Mutating an antibody Fv against a streptococcal DUF1542 protein

The target was a DUF1542 domain-containing protein from Streptococcus pseudopneumoniae, or possibly just one domain of it. The site was a largely helical surface, rich in alanine and glycine, with charged side chains and short loops around it. No binding was measured, and every structure and outcome here was computed.

Target sequence: RDAQQGGERAIQNVGQTGVAKPTAQHALEDAAQRKRDAIDQDKGLIDTEKQAAKEKVNEALEAAKRTLQDATNEDGIRDAQQGGERAIQNVGQTGVAKPTAQ

Starting antibody Fv: VH: DVQLQESGPGLVKPSQSLSLTCTVTGYSITSGSSWNWIRQFPGNELEWMGYIRSSGSTNYNPSLKSRISITRDTSKNQFFLQLNPVTTEDTATYYCARISFRMMGLGYWGQGTLVTVSA VL: DIKMTQSPSLMSASPGEKVTMTCSASSSVVGLYWYQQKPRSSPKPWIYLANSLASGVPARFSGSGSGTSYSLTISSMEAEDAATYYCQQIGSSSSTFGAGTKLEIK

Predicted structure:
């Protein structure tokens, strides 16, 4: 319906916002889950610290979803996904002490 | 290139309304992002005041919620700040700013406009 | 409401010196940002998401930290780095700035 007869890239882009947003949202959700799993496996954190960090991951994910919802083209969707993935990755883990020379 | 420019009266009397315009070029305010107002007091403290999203929904600093309104005119690609009533404590340089998708932070700022609230 | 505390409020450095300034949050934050502001200019995005340099920022700048404790470092001070630096947290419902660190060249 919305396909344009431009180059192959243009054809792939028509309707992509209808597929690109759900795809980007799933990628953000997957990144958040991987980060929560890493937090759970961090032996340098006690349970209350793990829970606090996971709540911050969830906050970063919700901020990323709102940013993604505001995007109206593929470039904005990609940038919002990239920013959201960085925000999720950058959630801090406090209380970790390195026991070796590192 | 995205550019933001503040405009409005530089002098407002106490108990009256402060009204400012942010004119945006190089990006449509309905194409995404959030459109923010920030102010900087004479002592250099910065305060986030609120935003209007490209969808038209707003979010305000709770400390200002009873006095602030952020609106827009999409046909002119402008968004507005209204603060009513004002006191001398509202004297500040007012900035409009846009969130960058990639940074998820205030990536684009106007040059600012000084508003003095004085009798 | 998350309070951001920057330290020191004022500092000086000679060309070539390493500079470090800090930003502390009253509770753990997700989005931590730094801005550079020179007199009569708007704040410029400088470091985003704690450790990423904004476009055009010299490689001598770096950011680090997590949770409640963050820092901005200049590996070798240059005269053009004299400015005020602000940190900011951006949360889901609110945003707050630190009071700034004014950095002067000796």
């Amino acid at each position: 319906r919305d396909a344009q007869q431009g180059g192959e890239r243009a054809i792939q882009n028509v309707g992509q916002t209808g597929v690109a947003k759900p795809t980007a949202q799933h990628a953000l959700e997957d990144a958040a889950q991987r980060k929560r799993d890493a937090i759970d496996q961090d032996k340098g954190l006690i349970d209350t610290e793990k829970q606090a960090a996971k709540e911050k991951v969830n906050e970063a994910l919700e901020a990323a979803k709102r940013t993604l919802q505001d995007a109206t083209n593929e470039d904005g969707i990609r940038d919002a996904q990239q920013g959201g993935e960085r925000a999720i990755q950058n959630v801090g883990q406090t209380g970790v002490a390195k026991p070796t020379a590192q | 290139d995205v550019q933001l420019q503040e405009s409005g009266p530089g002098l407002v009397k106490p108990s009256q309304s402060l009204s400012l315009t942010c004119t945006v070029t190089g990006y449509s305010i309905t194409s995404g992002s959030s459109w923010n107002w920030i102010r900087q007091f004479p002592g250099n403290e910065l305060e986030w005041m609120g935003y209007i999203r490209s969808s038209g929904s707003t979010n305000y600093n709770p400390s200002l919620k009873s006095r602030i309104s952020i609106t827009r005119d999409t046909s002119k690609n402008q968004f507005f700040l209204q603060l009513n009533p004002v006191t001398t404590e509202d004297t500040a340089t007012y900035y409009c700013a846009r969130i960058s998708f990639r940074m998820m932070g205030l990536g684009y700022w106007g040059q600012g406009t000084l508003v003095t609230v004085s009798a | 409401d998350i309070k951001m505390t920057q330290s020191p409020s004022l500092m000086s450095a000679s060309p070539g010196e390493k500079v470090t300034m800090t930003c502390s949050a009253s509770s753990s934050v997700v989005g931590l940002y730094w801005y550079q502001q020179k007199p009569r200019s708007s704040p410029k995005p400088w470091i985003y998401l704690a450790n990423s340099l904004a476009s055009g920022v010299p490689a001598r700048f770096s950011g680090s930290g997590s949770g409640t404790s963050y820092s901005l470092t200049i590996s070798s001070m240059e005269a053009e780095d004299a400015a005020t630096y602000y940190c900011q947290q951006i949360g889901s419902s609110s945003s707050t700035f630190g009071a700034g660190t004014k950095l002067e060249i000796k």

Heavy and light chain residues carry the prefixes H: and L:, target residues carry none, and numbering runs sequentially along each chain. In the starting model, H:Phe101 and H:Arg102 of CDR-H3 lay against the target around Asp79, with H:Met104 near Ala63 and Gly83. L:Val30 rested on Lys56 and Ala60, and L:Leu49 on Arg86 and Ala87. Each step was compared with the template, the best design up to that point.

The first step was H:G32N in CDR-H1. Carrying it, the Fv was predicted to bind better than the starting design. The glycine had only grazed Asp70 and Thr72. The asparagine hydrogen-bonded to Thr72, including its backbone, and to Asn73, and it rested against Gly76, although H:Ser31 lost a backbone bond to Thr72. An amide can both donate and accept hydrogen bonds, which probably suited this polar loop. The variant became the template.

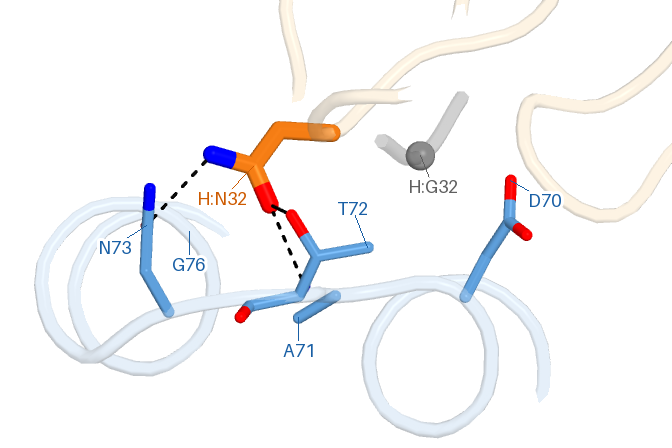
H:G32N beside Asp70, Thr72, Asn73 and Gly76, with the old side chain gray, the new one orange and target residues blue. Only one of the repeated predictions is pictured each time, with dashes for its possible hydrogen bonds; a bond that most other predictions lack is treated as absent in the text.

Next came H:R102H in CDR-H3, which the model judged strongly destabilizing for binding. The arginine had lain against Asp79 and hydrogen-bonded to Gln82. With histidine, no reliable pose emerged, so the contacts could not show what had changed. The template was kept.

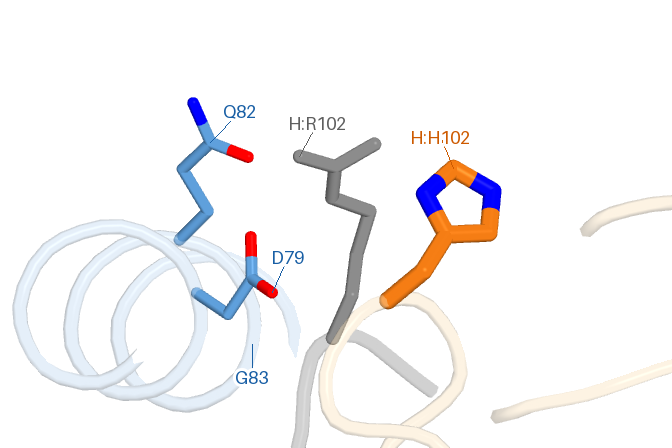
H:R102H laid onto the earlier design's pose, near Asp79, Gln82 and Gly83.

For H:S54V in CDR-H2, the predicted strength of binding grew. Serine had scarcely reached Asp70, whereas valine packed against it. Even a charged residue offers carbon surface, and the branched side chain may have covered it better. This mutation joined H:G32N in the template.

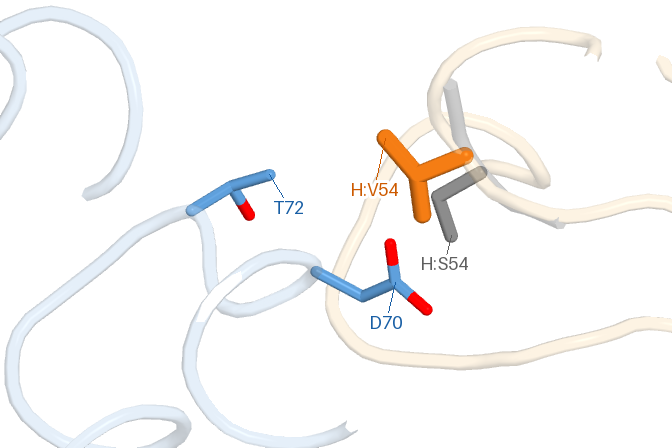
H:S54V near Asp70 and Thr72, with the old binder laid onto the new pose.

The H:M104L variant, in CDR-H3, probably bound worse, according to the model. Methionine had contacted Ala63 and Gly83, while leucine kept Gly83 but traded Ala63 for Thr67. Both are hydrophobic, so shape was the likelier issue: a flexible, unbranched chain may follow this shallow surface more closely. Methionine stayed.

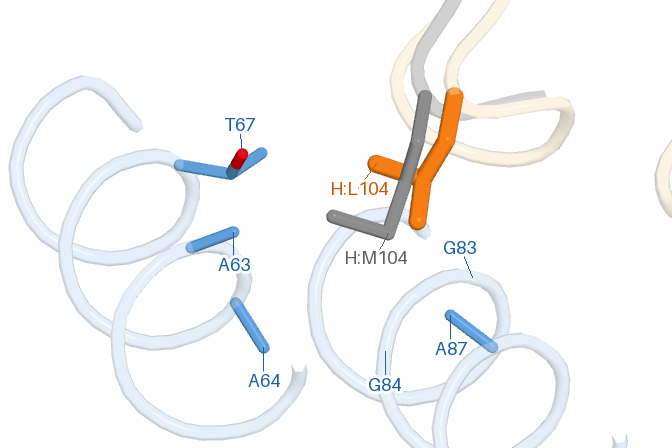
H:M104L among Ala63, Thr67, Gly83 and Ala87.

With L:S52Y in CDR-L2, the Fv was expected to bind much like the template. The ring lay against Arg86, which serine had only brushed, and H:Arg102 gained packing on Gln82. Aromatic rings often pair well with arginine, but here the added contact brought no clear benefit, and the mutation was not kept.

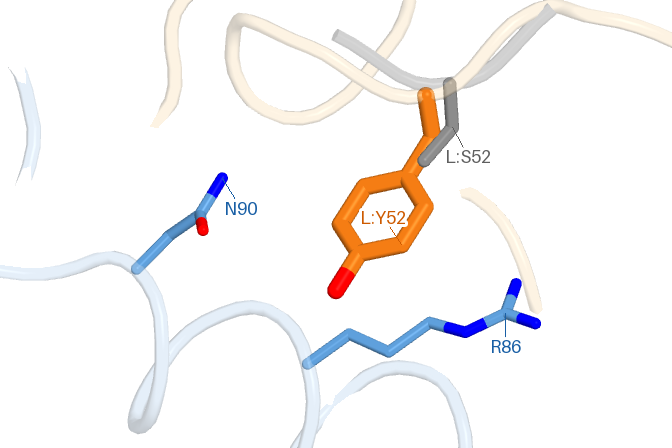
L:S52Y beside Arg86 and Asn90.

The following step, H:R102T, was computed to be strongly destabilizing. Arginine had packed against Asp79, and the threonine variant, like the histidine one, could not be placed with confidence. Both replacements were shorter and polar, but without a pose the cause remained uncertain. The template stood.

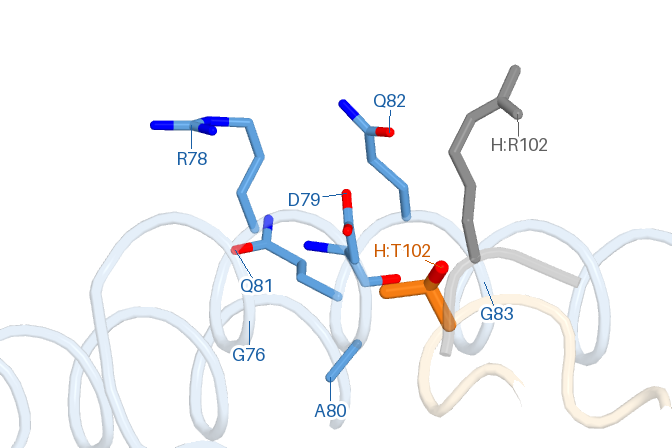
H:R102T laid onto the earlier design's pose, near Gly76, Asp79, Gln82 and Gly83.

H:I99V in CDR-H3 and L:G31L in CDR-L1 were made together, and predicted binding strengthened. Neither residue at H:99 contacted the target consistently. At L:31, leucine just reached Ala63 and Ala87, where glycine had made no steady contact. So light a touch explained little, and neither mutation could be credited alone. Both entered the template.

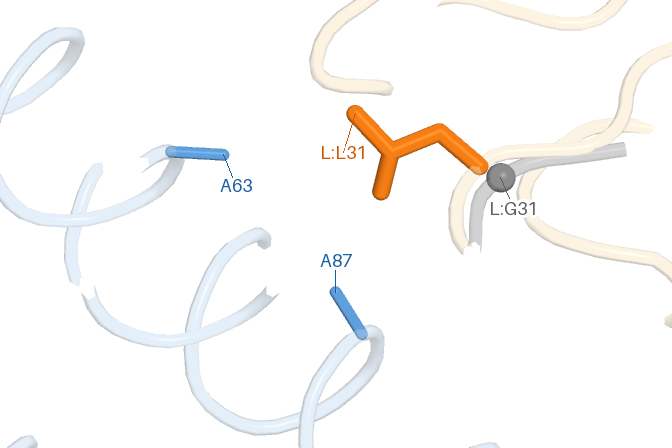
L:G31L near Ala63 and Ala87.

The H:F101R variant was predicted to bind worse. Phenylalanine had spread across Thr67, Asp70, Ala71, Gly76, Asp79 and Ala80. Arginine formed a salt bridge with Asp79 but let go of Asp70, Ala71 and Ala80, and H:Asn32 no longer rested on Gly76. A long, charged side chain apparently fitted poorly among these small residues, despite the charge pairing. Phenylalanine was retained.

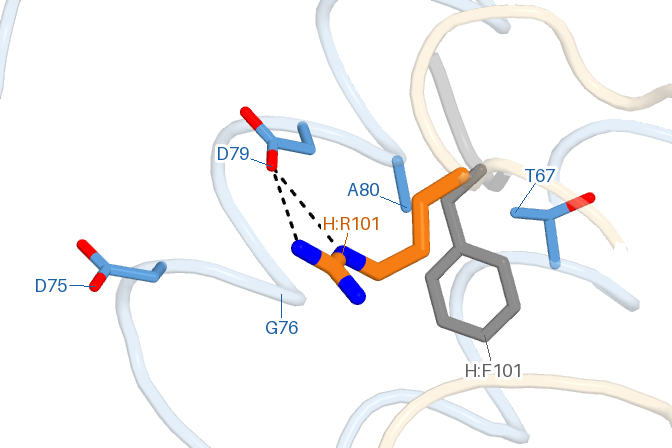
H:F101R near Thr67, Gly76, Asp79 and Ala80, with the old binder laid onto the new pose.

Carrying L:L31F, the Fv matched the template in predicted binding. The ring settled on Ala60, Ala63 and Ala87, going beyond leucine's light touch. Elsewhere, H:Arg53 packed on Arg66 and L:Ser66 bonded to the backbone of Gln93. The alanine patch seemed to accept a larger hydrophobic group without rewarding it, so leucine remained.

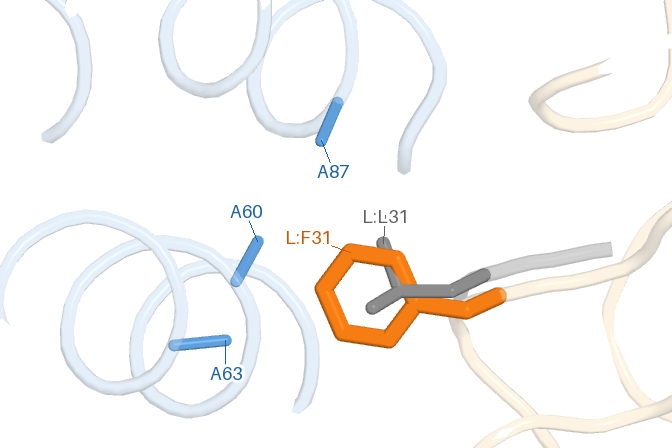
L:L31F against Ala60, Ala63 and Ala87.

The next step combined L:S28R and L:L31Y in CDR-L1, and the computed effect was strongly destabilizing. L:Arg28 kept serine's backbone bond to Lys56 and added packing on Ala52 and Lys56. L:Tyr31 covered the same alanines as phenylalanine had and bonded to the backbone of Ala60. However, the pose shifted, and H:Met104 moved from Ala63 to Thr67, echoing H:M104L. A positive charge beside Lys56 or the tyrosine hydroxyl might have been responsible, but the pair could not separate them. Neither was kept.

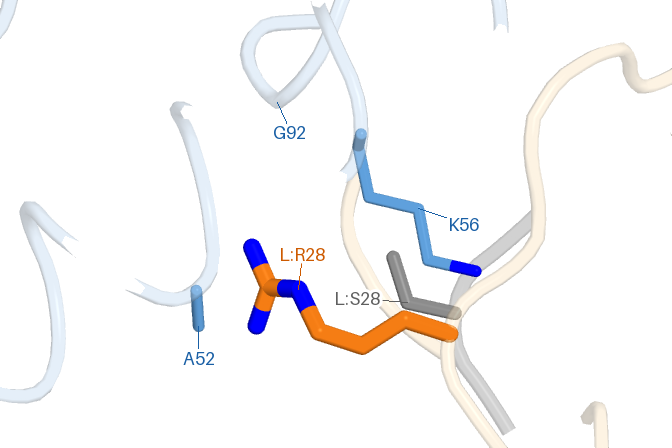
L:S28R near Ala52, Lys56 and Gly92.

For H:S31K in CDR-H1, the modelled strength of binding held steady. Lysine, like serine, only skimmed Thr72, which suggested that this position lay at the rim, with room for a long side chain. The template was unchanged.

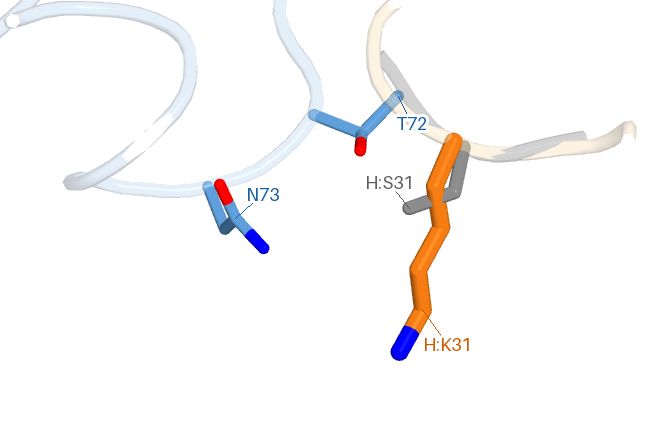
H:S31K near Thr72 and Asn73.

The H:R53W variant, in CDR-H2, was expected to bind far worse. In the template, arginine hydrogen-bonded to the backbone of Arg66, packed on Asp70 and formed a salt bridge with it. Tryptophan preserved only the packing. L:Val30 also lost Glu59, while L:Ser66 gained a bond to the Gln93 backbone. Bulk apparently could not replace the charge and hydrogen bonding, and arginine stayed.

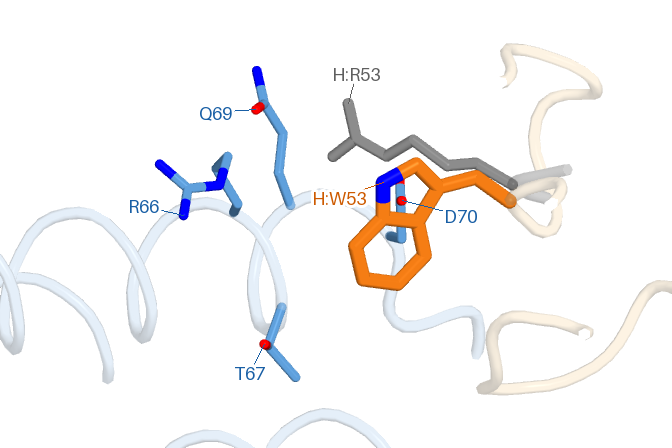
H:R53W beside Arg66, Thr67, Gln69 and Asp70.

With H:S31N and H:R102V together, the Fv was predicted to bind about as well as the template. Asparagine turned a faint contact with Thr72 into a hydrogen bond. Valine gave up arginine's hydrogen bond to Gln82 but packed on Asp79 and Gln82. Arginine was therefore not indispensable in this setting. Nonpolar packing may have served where histidine and threonine had not, though compensation by H:Asn31 could not be excluded. The pair was not adopted.

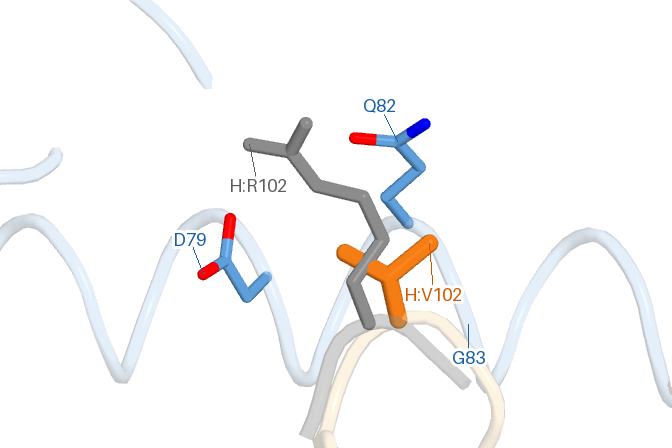
H:R102V beside Asp79, Gln82 and Gly83.

H:S31D came out neutral for predicted binding. Aspartate hydrogen-bonded to Thr72, which serine had barely met, but an exposed bond competes with water and may be worth little. With lysine also tolerated, the position appeared indifferent to charge. Serine was left in place.

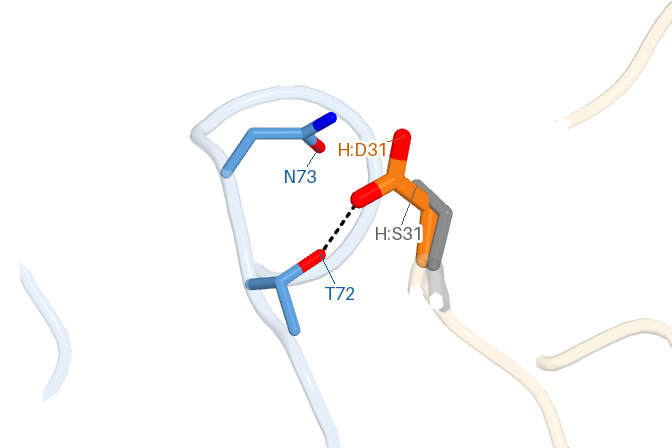
H:S31D near Thr72 and Asn73.

For H:F101N, the computed strength of binding persisted. Asparagine kept Thr67, Asp79 and Ala80, lost Asp70 and Ala71, and hydrogen-bonded to the backbone of Gly76. H:Asn32 lost a bond to Thr72 and its packing on Gly76, and L:Leu49 left Ala87. The new backbone bond may have offset these losses, and unlike arginine, the compact, neutral amide still touched Ala80. The template kept phenylalanine.

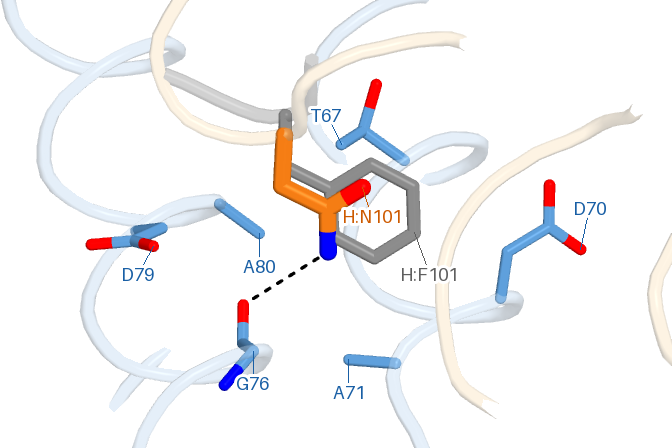
H:F101N among Thr67, Asp70, Ala71, Gly76, Asp79 and Ala80.

The framework variant L:Y48R probably bound worse, by the model's estimate. Tyrosine had lightly touched Arg86, while arginine made no lasting contact and the pose moved. H:Arg53 ended up near the like charge of Arg66, and H:Arg102 near that of Arg86, to which it gained a backbone bond. H:Asn32 lost a backbone bond to Thr72, and H:Met104 left Ala63 and Ala64. Repulsion from Arg86, or lost support for the neighboring loops, could have driven the shift. The mutation was discarded.

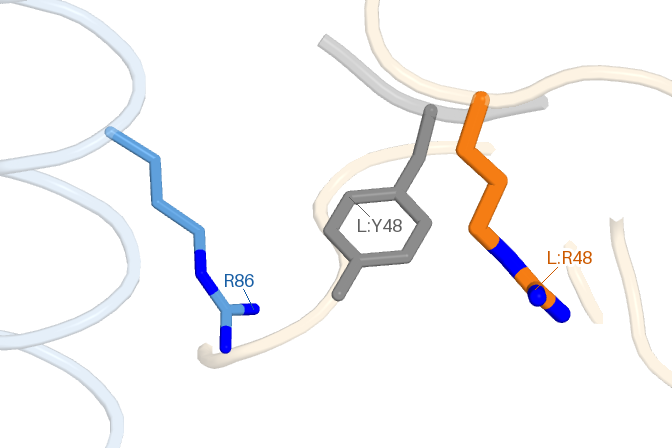
L:Y48R near Arg86.

The best design overall carried H:G32N, H:S54V, H:I99V and L:G31L. It was predicted to bind far better than the start, with a confidently modelled interface in which H:Val54 now rested on Thr72.

Final Fv: VH: DVQLQESGPGLVKPSQSLSLTCTVTGYSITSNSSWNWIRQFPGNELEWMGYIRVSGSTNYNPSLKSRISITRDTSKNQFFLQLNPVTTEDTATYYCARVSFRMMGLGYWGQGTLVTVSA VL: DIKMTQSPSLMSASPGEKVTMTCSASSSVVLLYWYQQKPRSSPKPWIYLANSLASGVPARFSGSGSGTSYSLTISSMEAEDAATYYCQQIGSSSSTFGAGTKLEIK

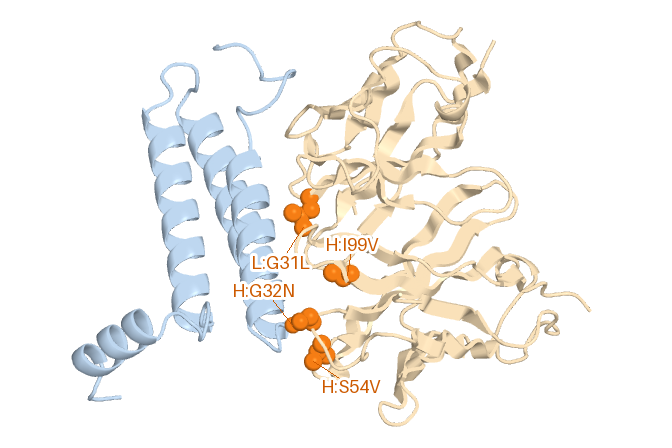
The final complex, with the target pale blue, the binder pale orange and the side chains that differ from the start as orange spheres.

The predictions favored an interface carried largely by the heavy chain: an amide at H:32 for Thr72 and Asn73, arginine at H:53 for Asp70 and the Arg66 backbone, a small hydrophobic group at H:54, and flexible methionine at H:104 over Ala63, Ala64 and Gly83. H:101 suited phenylalanine or asparagine. Arginine was the safest choice at H:102, with valine tolerated alongside H:S31N. On the light chain, L:Val30 and L:Leu49 supplied packing, and L:31 accepted leucine or phenylalanine in designs carrying H:Val99. Changes at H:31 and L:52 offered little.

The predictions argued against arginine at H:101 or L:48, tryptophan at H:53, leucine at H:104, histidine or threonine at H:102, and L:S28R paired with L:L31Y. Across these steps, an added contact was a poor guide unless the rest of the interface stayed in place.